Fitting a nanobody to the strands of a DUF6504 family protein

A surface made of beta strands poses a mixed chemical problem. On this one, from a Nonomuraea DUF6504 family protein, acidic and basic side chains lie among leucines and valines, and a binder has to cover the nonpolar patches without stranding the charges or the backbone's polar groups. All the structures and binding effects here come from computation, not measurement.

The target sequence: MLMLVRRYDEPAQAETEPGEAGSVRPLKFRAWGSTYLVTEVLHYWSEDRQWWKPGASADPRPIWFWRVRAVGTRQATVVLREDAGTWTVVGIED

The starting binder, a 113-residue nanobody: EVQLVESGGGVVQPGGSLRLSCVASRISISKLNIAWYRQTPGNQRDWLATILSDGSTYYADSVKGRFTVSRDNAKNTVYLQMNSLRPEDTALYYCRDIRDSYWGQGTLVTVSS

Computed backbone of the complex, before any changes:
């Protein structure tokens, strides 16, 4: 397993299909001005919102994370975060 | 639940052609996003080509122009047509739904003079 080398907060737009448990699975995403094709889903998981913290959202939907291999201007393994339709690249592994 | 079986591998000479098959059972292949990969011993699996359920196709630079992925819904099969084969194409070849976490046994392609 490759070690997660860097944390990111890069906005993304994803084309998706329905996934399990109400999730949406990424097929392609645009980030860094380029389009990336998801070639493999390695791992995915969810986190519940922390309703007890100040400013917490009442939205019951979990936040989904997707560790994927992707190809675009280069090949990479990335972690995508999906929060109620908003996608972010939050990690890149070399 | 979904079962995909690779077949069509064999021994060919450099410059030759081979067509691999990826046959689905228990689900319509038109609903899957199917990718082809290959692996040599001691290396990670390389992505080669993808056909999405909407029919769009994508290729790795290393095989673009030589390999073609296609789908025949009536036969519930995705094909990888491999042309202009080279010794470096020798590998174990896999097809897979991109969301699946398991790998089949693959089909072996050997390009040798």
């Amino acid at each position: 397993m490759l070690m997660l080398v860097r944390r990111y907060d890069e906005p993304a737009q994803a084309e998706t299909e329905p996934g399990e448990a109400g999730s949406v699975r990424p097929l392609k995403f645009r980030a860094w001005g380029s389009t990336y094709l998801v070639t493999e889903v390695l791992h995915y998981w969810s986190e519940d919102r922390q309703w007890w913290k100040p400013g917490a959202s009442a939205d019951p939907r979990p936040i989904w994370f997707w560790r994927v291999r992707a190809v675009g201007t280069r090949q990479a393994t990335v972690v995508l975060r999906e929060d109620a339709g908003t996608w972010t690249v939050v990690g890149i592994e070399d | 639940e979904v079962q995909l079986v690779e077949s069509g591998g064999g021994v060919v000479q450099p410059g030759g052609s081979l067509r691999l098959s990826c046959v689905a059972s228990r689900i319509s292949i038109s609903k899957l996003n199917i990718a082809w990969y290959r692996q040599t011993p001691g290396n990670q699996r390389d992505w080669l080509a993808t056909i999405l359920s909407d029919g769009s196709t994508y290729y790795a630079d290393s095989v673009k122009g030589r390999f073609t992925v296609s789908r025949d819904n009536a036969k519930n099969t995705v094909y990888l047509q491999m042309n202009s084969l080279r010794p470096e194409d020798t590998a174990l070849y896999y097809c897979r739904d991109i969301r699946d976490s398991y790998w089949g046994q693959g089909t072996l392609v050997t390009v040798s003079s």

Numbering runs sequentially along each chain, with no antibody scheme. In the starting model, the binder's framework Trp47 lies against target Leu37, Thr39 and Val71, and its Tyr37 hydrogen-bonds to the backbone of Thr39. The binder's loops reach target Glu17, Arg25, Lys28, Glu40 and Val41. Each candidate is compared with the template, meaning the best design so far, which at first is this one.

The first candidate changes binder Thr50, in CDR2, to Arg, and under this edit predicted binding is far worse. The threonine only grazes target Leu37, and with arginine no reliable binding arrangement emerges. A long cation may be hard to house near that leucine and target Lys28.

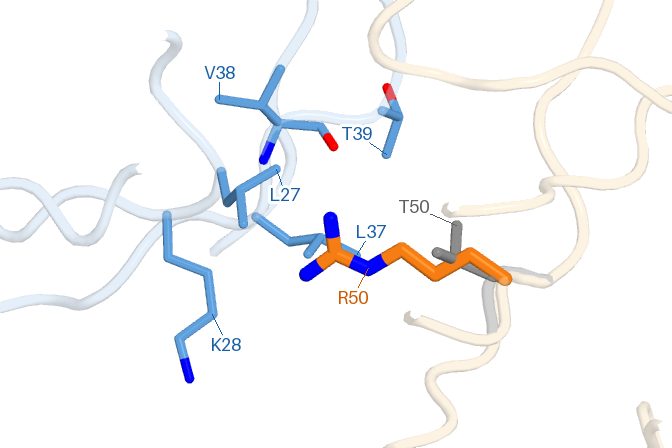
Thr50 to Arg, laid onto the template's pose near target Leu27, Lys28 and Leu37, with the old side chain gray, the new one orange and target residues blue. The close-ups each come from a single predicted structure, whose polar contacts are dashed; some don't hold up in repeat predictions, and the text doesn't count them.

With Thr57 to Leu, also in CDR2, computed binding holds about steady. Neither side chain keeps a contact with the target, so the added hydrocarbon apparently has nothing to cover. The template keeps threonine.

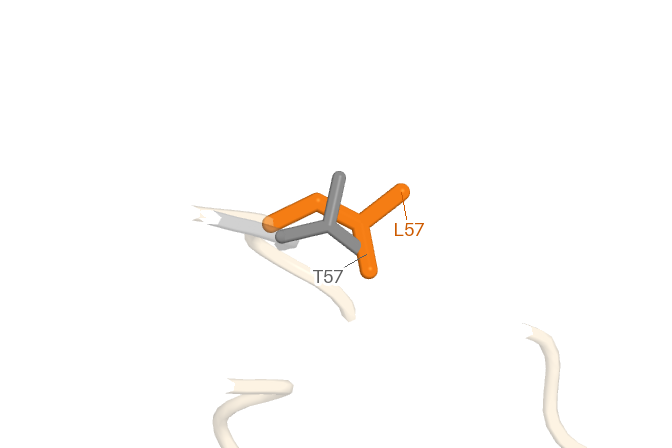
Thr57 to Leu, with no target residue close enough to draw.

Editing the next CDR2 residue, Tyr58, to His largely spares predicted affinity. Tyrosine hydrogen-bonds to target Lys28 and rests against Leu37; histidine keeps only the Leu37 contact. That suggests the ring matters more than the hydrogen bond. With no gain, tyrosine stays.

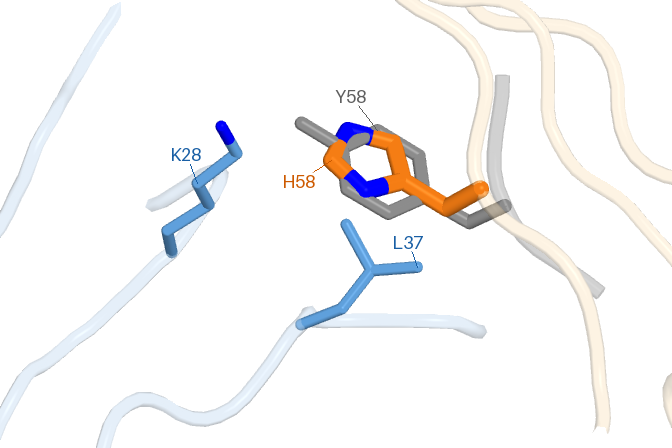
Tyr58 to His beside target Lys28 and Leu37.

Bearing Tyr58 to Ser, the binder is expected to bind far less strongly. The model no longer settles on a docked position. Serine offers a hydroxyl, but is probably too short to reach target Lys28 or cover Leu37 as either ring does.

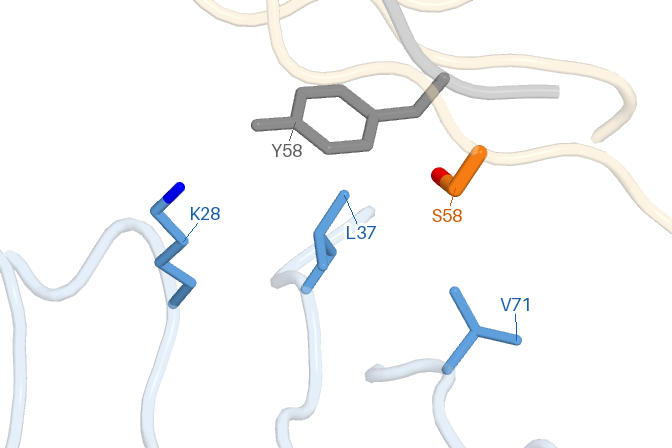
Tyr58 to Ser with target Lys28, Leu37 and Val71.

In CDR1, Asn33 to Glu seems to hurt modelled binding badly. Asparagine hydrogen-bonds to target Glu17, while the new complex is too uncertain to read. Replacing a hydrogen-bond donor with a carboxylate would plausibly turn that attraction into repulsion.

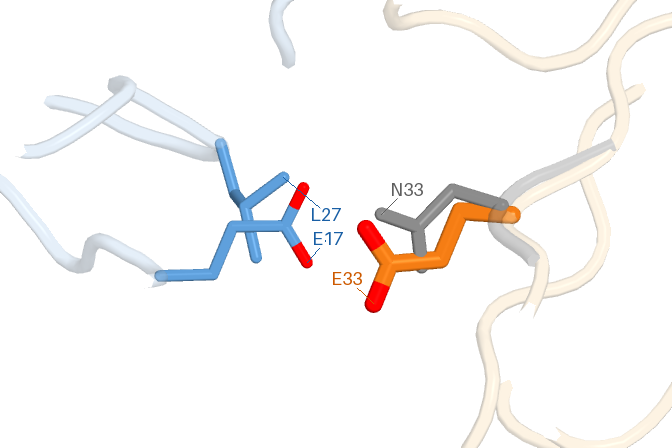
Asn33 to Glu, laid onto the template's pose near target Glu17 and Leu27.

For Leu52 to Arg in CDR2, the prediction is much weaker binding than the template's. Leucine has no persistent target contact, yet arginine leaves the binder without a dependable placement. Lost contacts cannot explain this, though a charge near target Leu27 and Leu37 might be unwelcome.

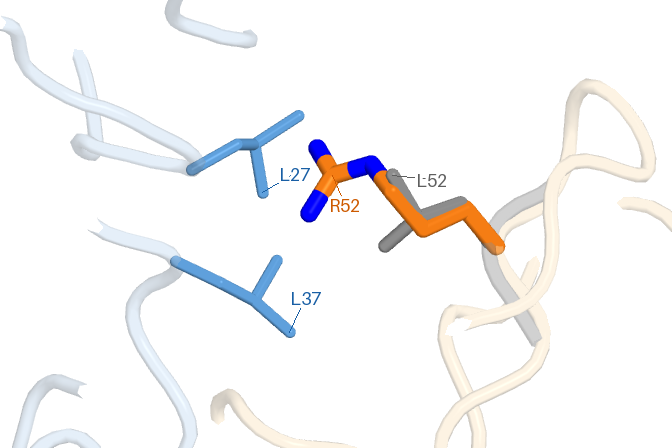
Leu52 to Arg, laid onto the template's pose near target Leu27 and Leu37.

Under Arg99 to Gln, in CDR3, computed binding is far worse. The binder's arginine lies against target Arg25, an awkward meeting of like charges. Glutamine removes the repulsion but gives no convincing complex, so the long side chain's packing may be worth more than its charge costs.

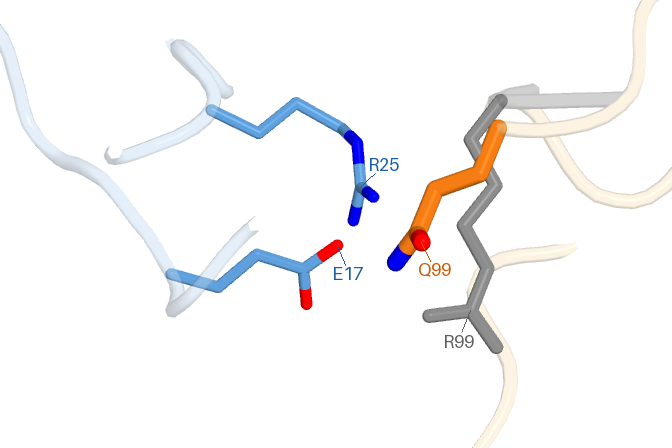
Arg99 to Gln, laid onto the template's pose near target Glu17 and Arg25.

With the neighboring Ile98 changed to Asn, predicted binding weakens sharply. Isoleucine sits against target Thr39 while its backbone hydrogen-bonds to that of Val41. Asparagine has the same backbone groups, yet the docking becomes uncertain, which hints that nonpolar packing holds this pairing in place.

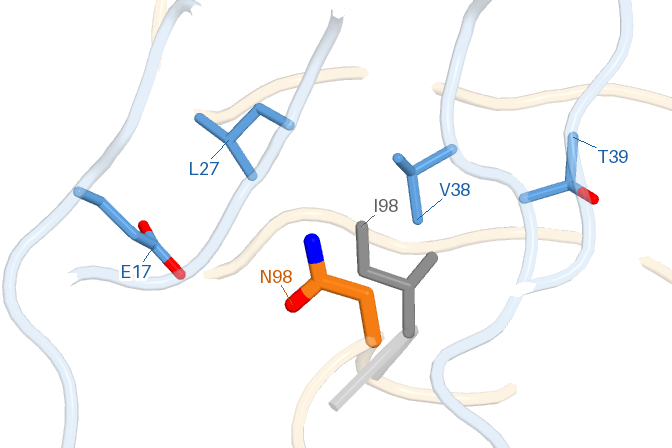
Ile98 to Asn, laid onto the template's pose near target Leu27, Val38 and Thr39.

The edit Thr50 to Lys compromises predicted affinity, though less severely than arginine. The light touch on target Leu37 again gives way to an unresolved complex. Lysine is slimmer, but it too brings length and charge toward a largely nonpolar spot.

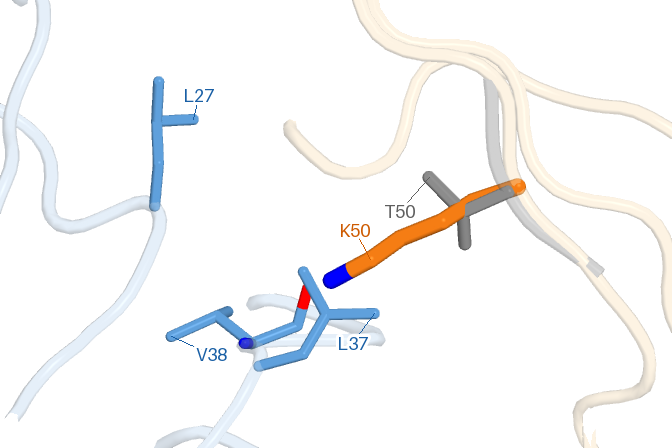
Thr50 to Lys, laid onto the template's pose near target Leu27, Leu37 and Val38.

Carrying Arg96 to Phe in CDR3, the binder is modelled as binding far less strongly. Arginine both lies against target Glu40 and forms a salt bridge with it. Phenylalanine cannot answer that carboxylate, the likely reason no trustworthy pose is found.

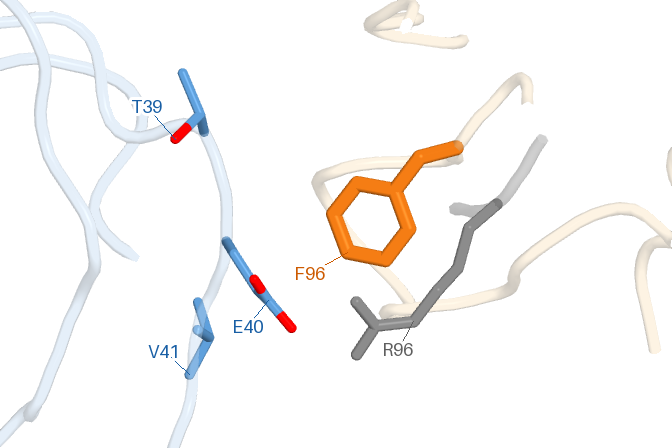
Arg96 to Phe with target Thr39, Glu40 and Val41.

Asn33 to Tyr looks very damaging to computed binding. The hydrogen bond to target Glu17 is replaced by no interface we can rely on. Tyrosine can donate a hydrogen bond, but its hydroxyl sits much farther out, and the ring may not fit.

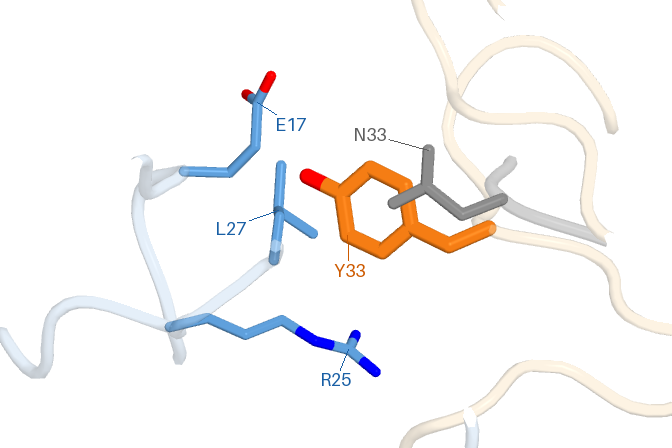
Asn33 to Tyr with target Glu17, Arg25 and Leu27.

For Asn33 to Ala, the predicted call is weaker binding, a milder loss than with glutamate or tyrosine. Alanine gives up the bond to target Glu17 and makes no lasting contact. Together these variants suggest that the hydrogen bond is useful, and that added bulk or negative charge costs still more.

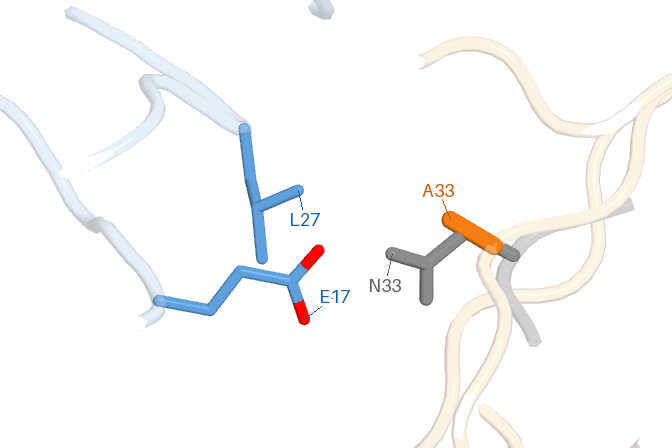
Asn33 to Ala with target Glu17 and Leu27.

Under Thr50 to Val, expected binding is far worse. Valine is nearly threonine's shape and ought to tolerate target Leu37, but the binder's position becomes doubtful. Size and charge therefore cannot be the whole story here. The hydroxyl may have a structural role, although the contacts do not show one.

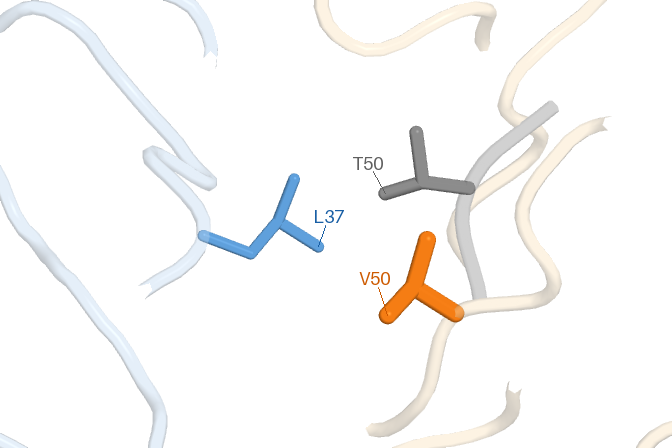
Thr50 to Val beside target Leu37.

With Ile98 to Thr, modelled binding weakens, though less than with asparagine. The packing on target Thr39 and the backbone bond to Val41 can no longer be placed with confidence. Threonine keeps isoleucine's branching with less hydrocarbon, consistent with a preference for nonpolar bulk.

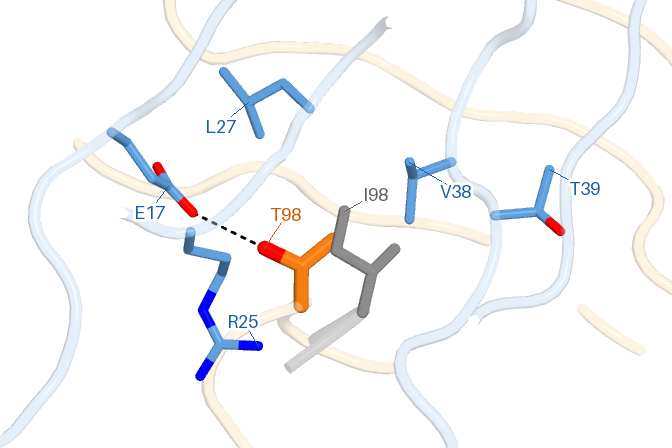
Ile98 to Thr with target Leu27, Val38 and Thr39.

Changing Tyr58 to Pro severely compromises computed affinity, and no well-defined complex results. Proline lacks the aromatic side chain that reaches target Leu37 and Lys28, and it may also distort the binder's strand. Only histidine has stood in for tyrosine here.

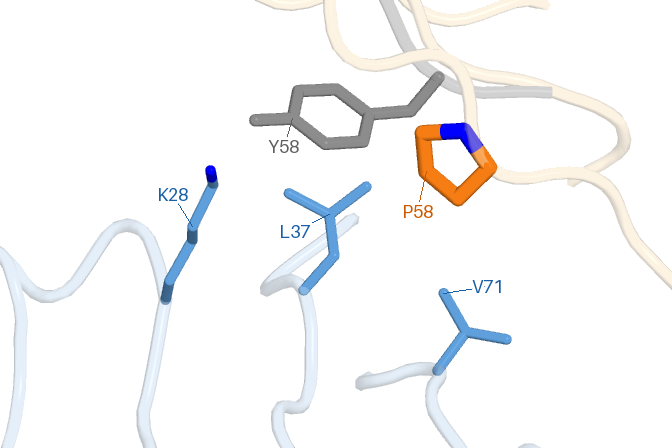
Tyr58 to Pro with target Lys28, Leu37 and Val71.

Bearing Arg96 to Lys, the binder is predicted to bind more strongly. Lysine keeps the salt bridge to target Glu40 without arginine's additional packing on it. Set beside phenylalanine, this argues for a positive charge, though the contacts do not say why the smaller cation does better. This candidate becomes the template.

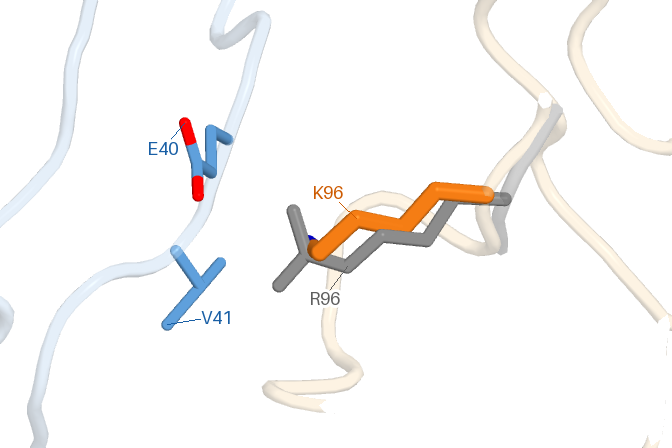
Arg96 to Lys with target Glu40 and Val41.

On that template, Arg99 to Leu seems to help predicted binding. Leucine still lies against target Arg25, without the like charge, and now touches Val41 as well. Glutamine also removed the charge and fared badly, albeit on the earlier template, so the gain probably depends on nonpolar surface. Leu99 is carried forward alongside Lys96.

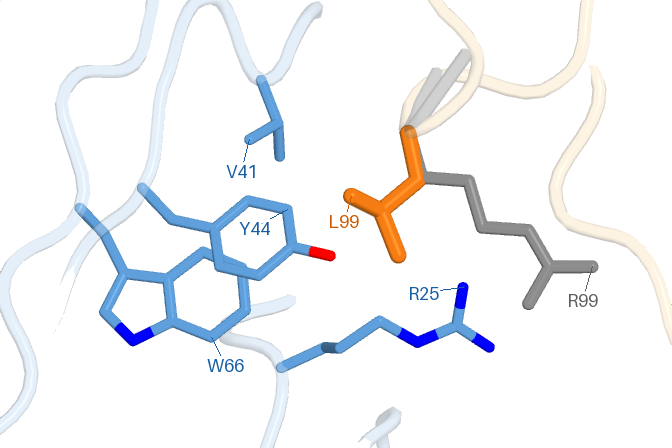
Arg99 to Leu with target Arg25, Val41, Tyr44 and Trp66.

For Leu99 to Tyr, the computed result is stronger binding than the template's. Tyrosine keeps the contacts with target Arg25 and Val41, extends to Glu17, Pro26 and Leu27, and hydrogen-bonds to the Pro26 backbone. A broad ring with a polar tip appears to suit this mix of hydrocarbon and exposed backbone. The template now carries Tyr99.

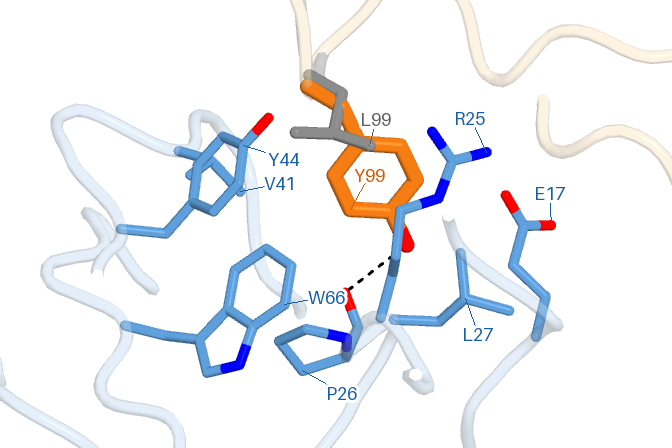
Leu99 to Tyr with target Glu17, Arg25, Pro26, Leu27 and Val41.

Under Ser101 to Gly, in CDR3, predicted binding is essentially unaffected. Neither residue holds a target contact. Elsewhere, binder Lys96 gains packing on target Glu40 while Tyr99 loses its contact with Glu17, perhaps a small loop adjustment with no net benefit. Serine stays.

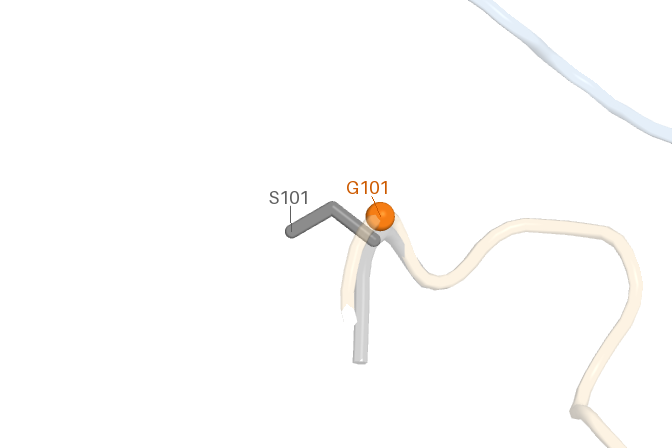
Ser101 to Gly, with no target residue near enough to show.

The best design overall is thus the starting nanobody with Arg96 to Lys and Arg99 to Tyr, the latter reached through leucine. Its predicted binding is far better than the start's, and its interface is modelled with confidence.

Its sequence: EVQLVESGGGVVQPGGSLRLSCVASRISISKLNIAWYRQTPGNQRDWLATILSDGSTYYADSVKGRFTVSRDNAKNTVYLQMNSLRPEDTALYYCKDIYDSYWGQGTLVTVSS

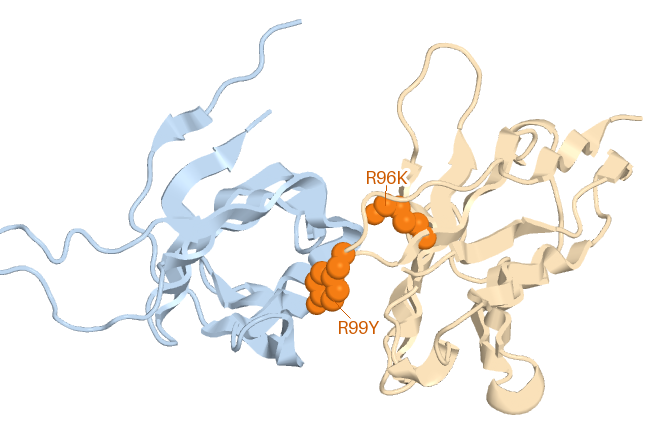
The whole final complex, with the target pale blue, the binder pale orange and the side chains that differ from the start as orange spheres.

The predictions favor a binder that covers these strands with nonpolar and aromatic side chains, secured by well-placed hydrogen bonds. In CDR3, they favor isoleucine at 98, against target Thr39 with its backbone paired to Val41, and tyrosine at 99, spanning Arg25 to Leu27 and Val41. Lysine is preferred at 96, although the salt bridge to target Glu40 seen when it was introduced is not among the final model's steady contacts. Binder position 33 wants a compact donor, asparagine, for target Glu17, and 58 wants an aromatic ring over target Leu37. Framework Tyr37 and Trp47 keep their contacts from start to finish, but were never edited.

The same predictions argue against smaller polar residues at binder positions 98 and 99, phenylalanine at 96, acid or bulk at 33, and losing the aromatic ring at 58. Thr50 and Leu52 are best left alone despite their scant contact with the target, while the edits tried at 57 and 101 make little computed difference.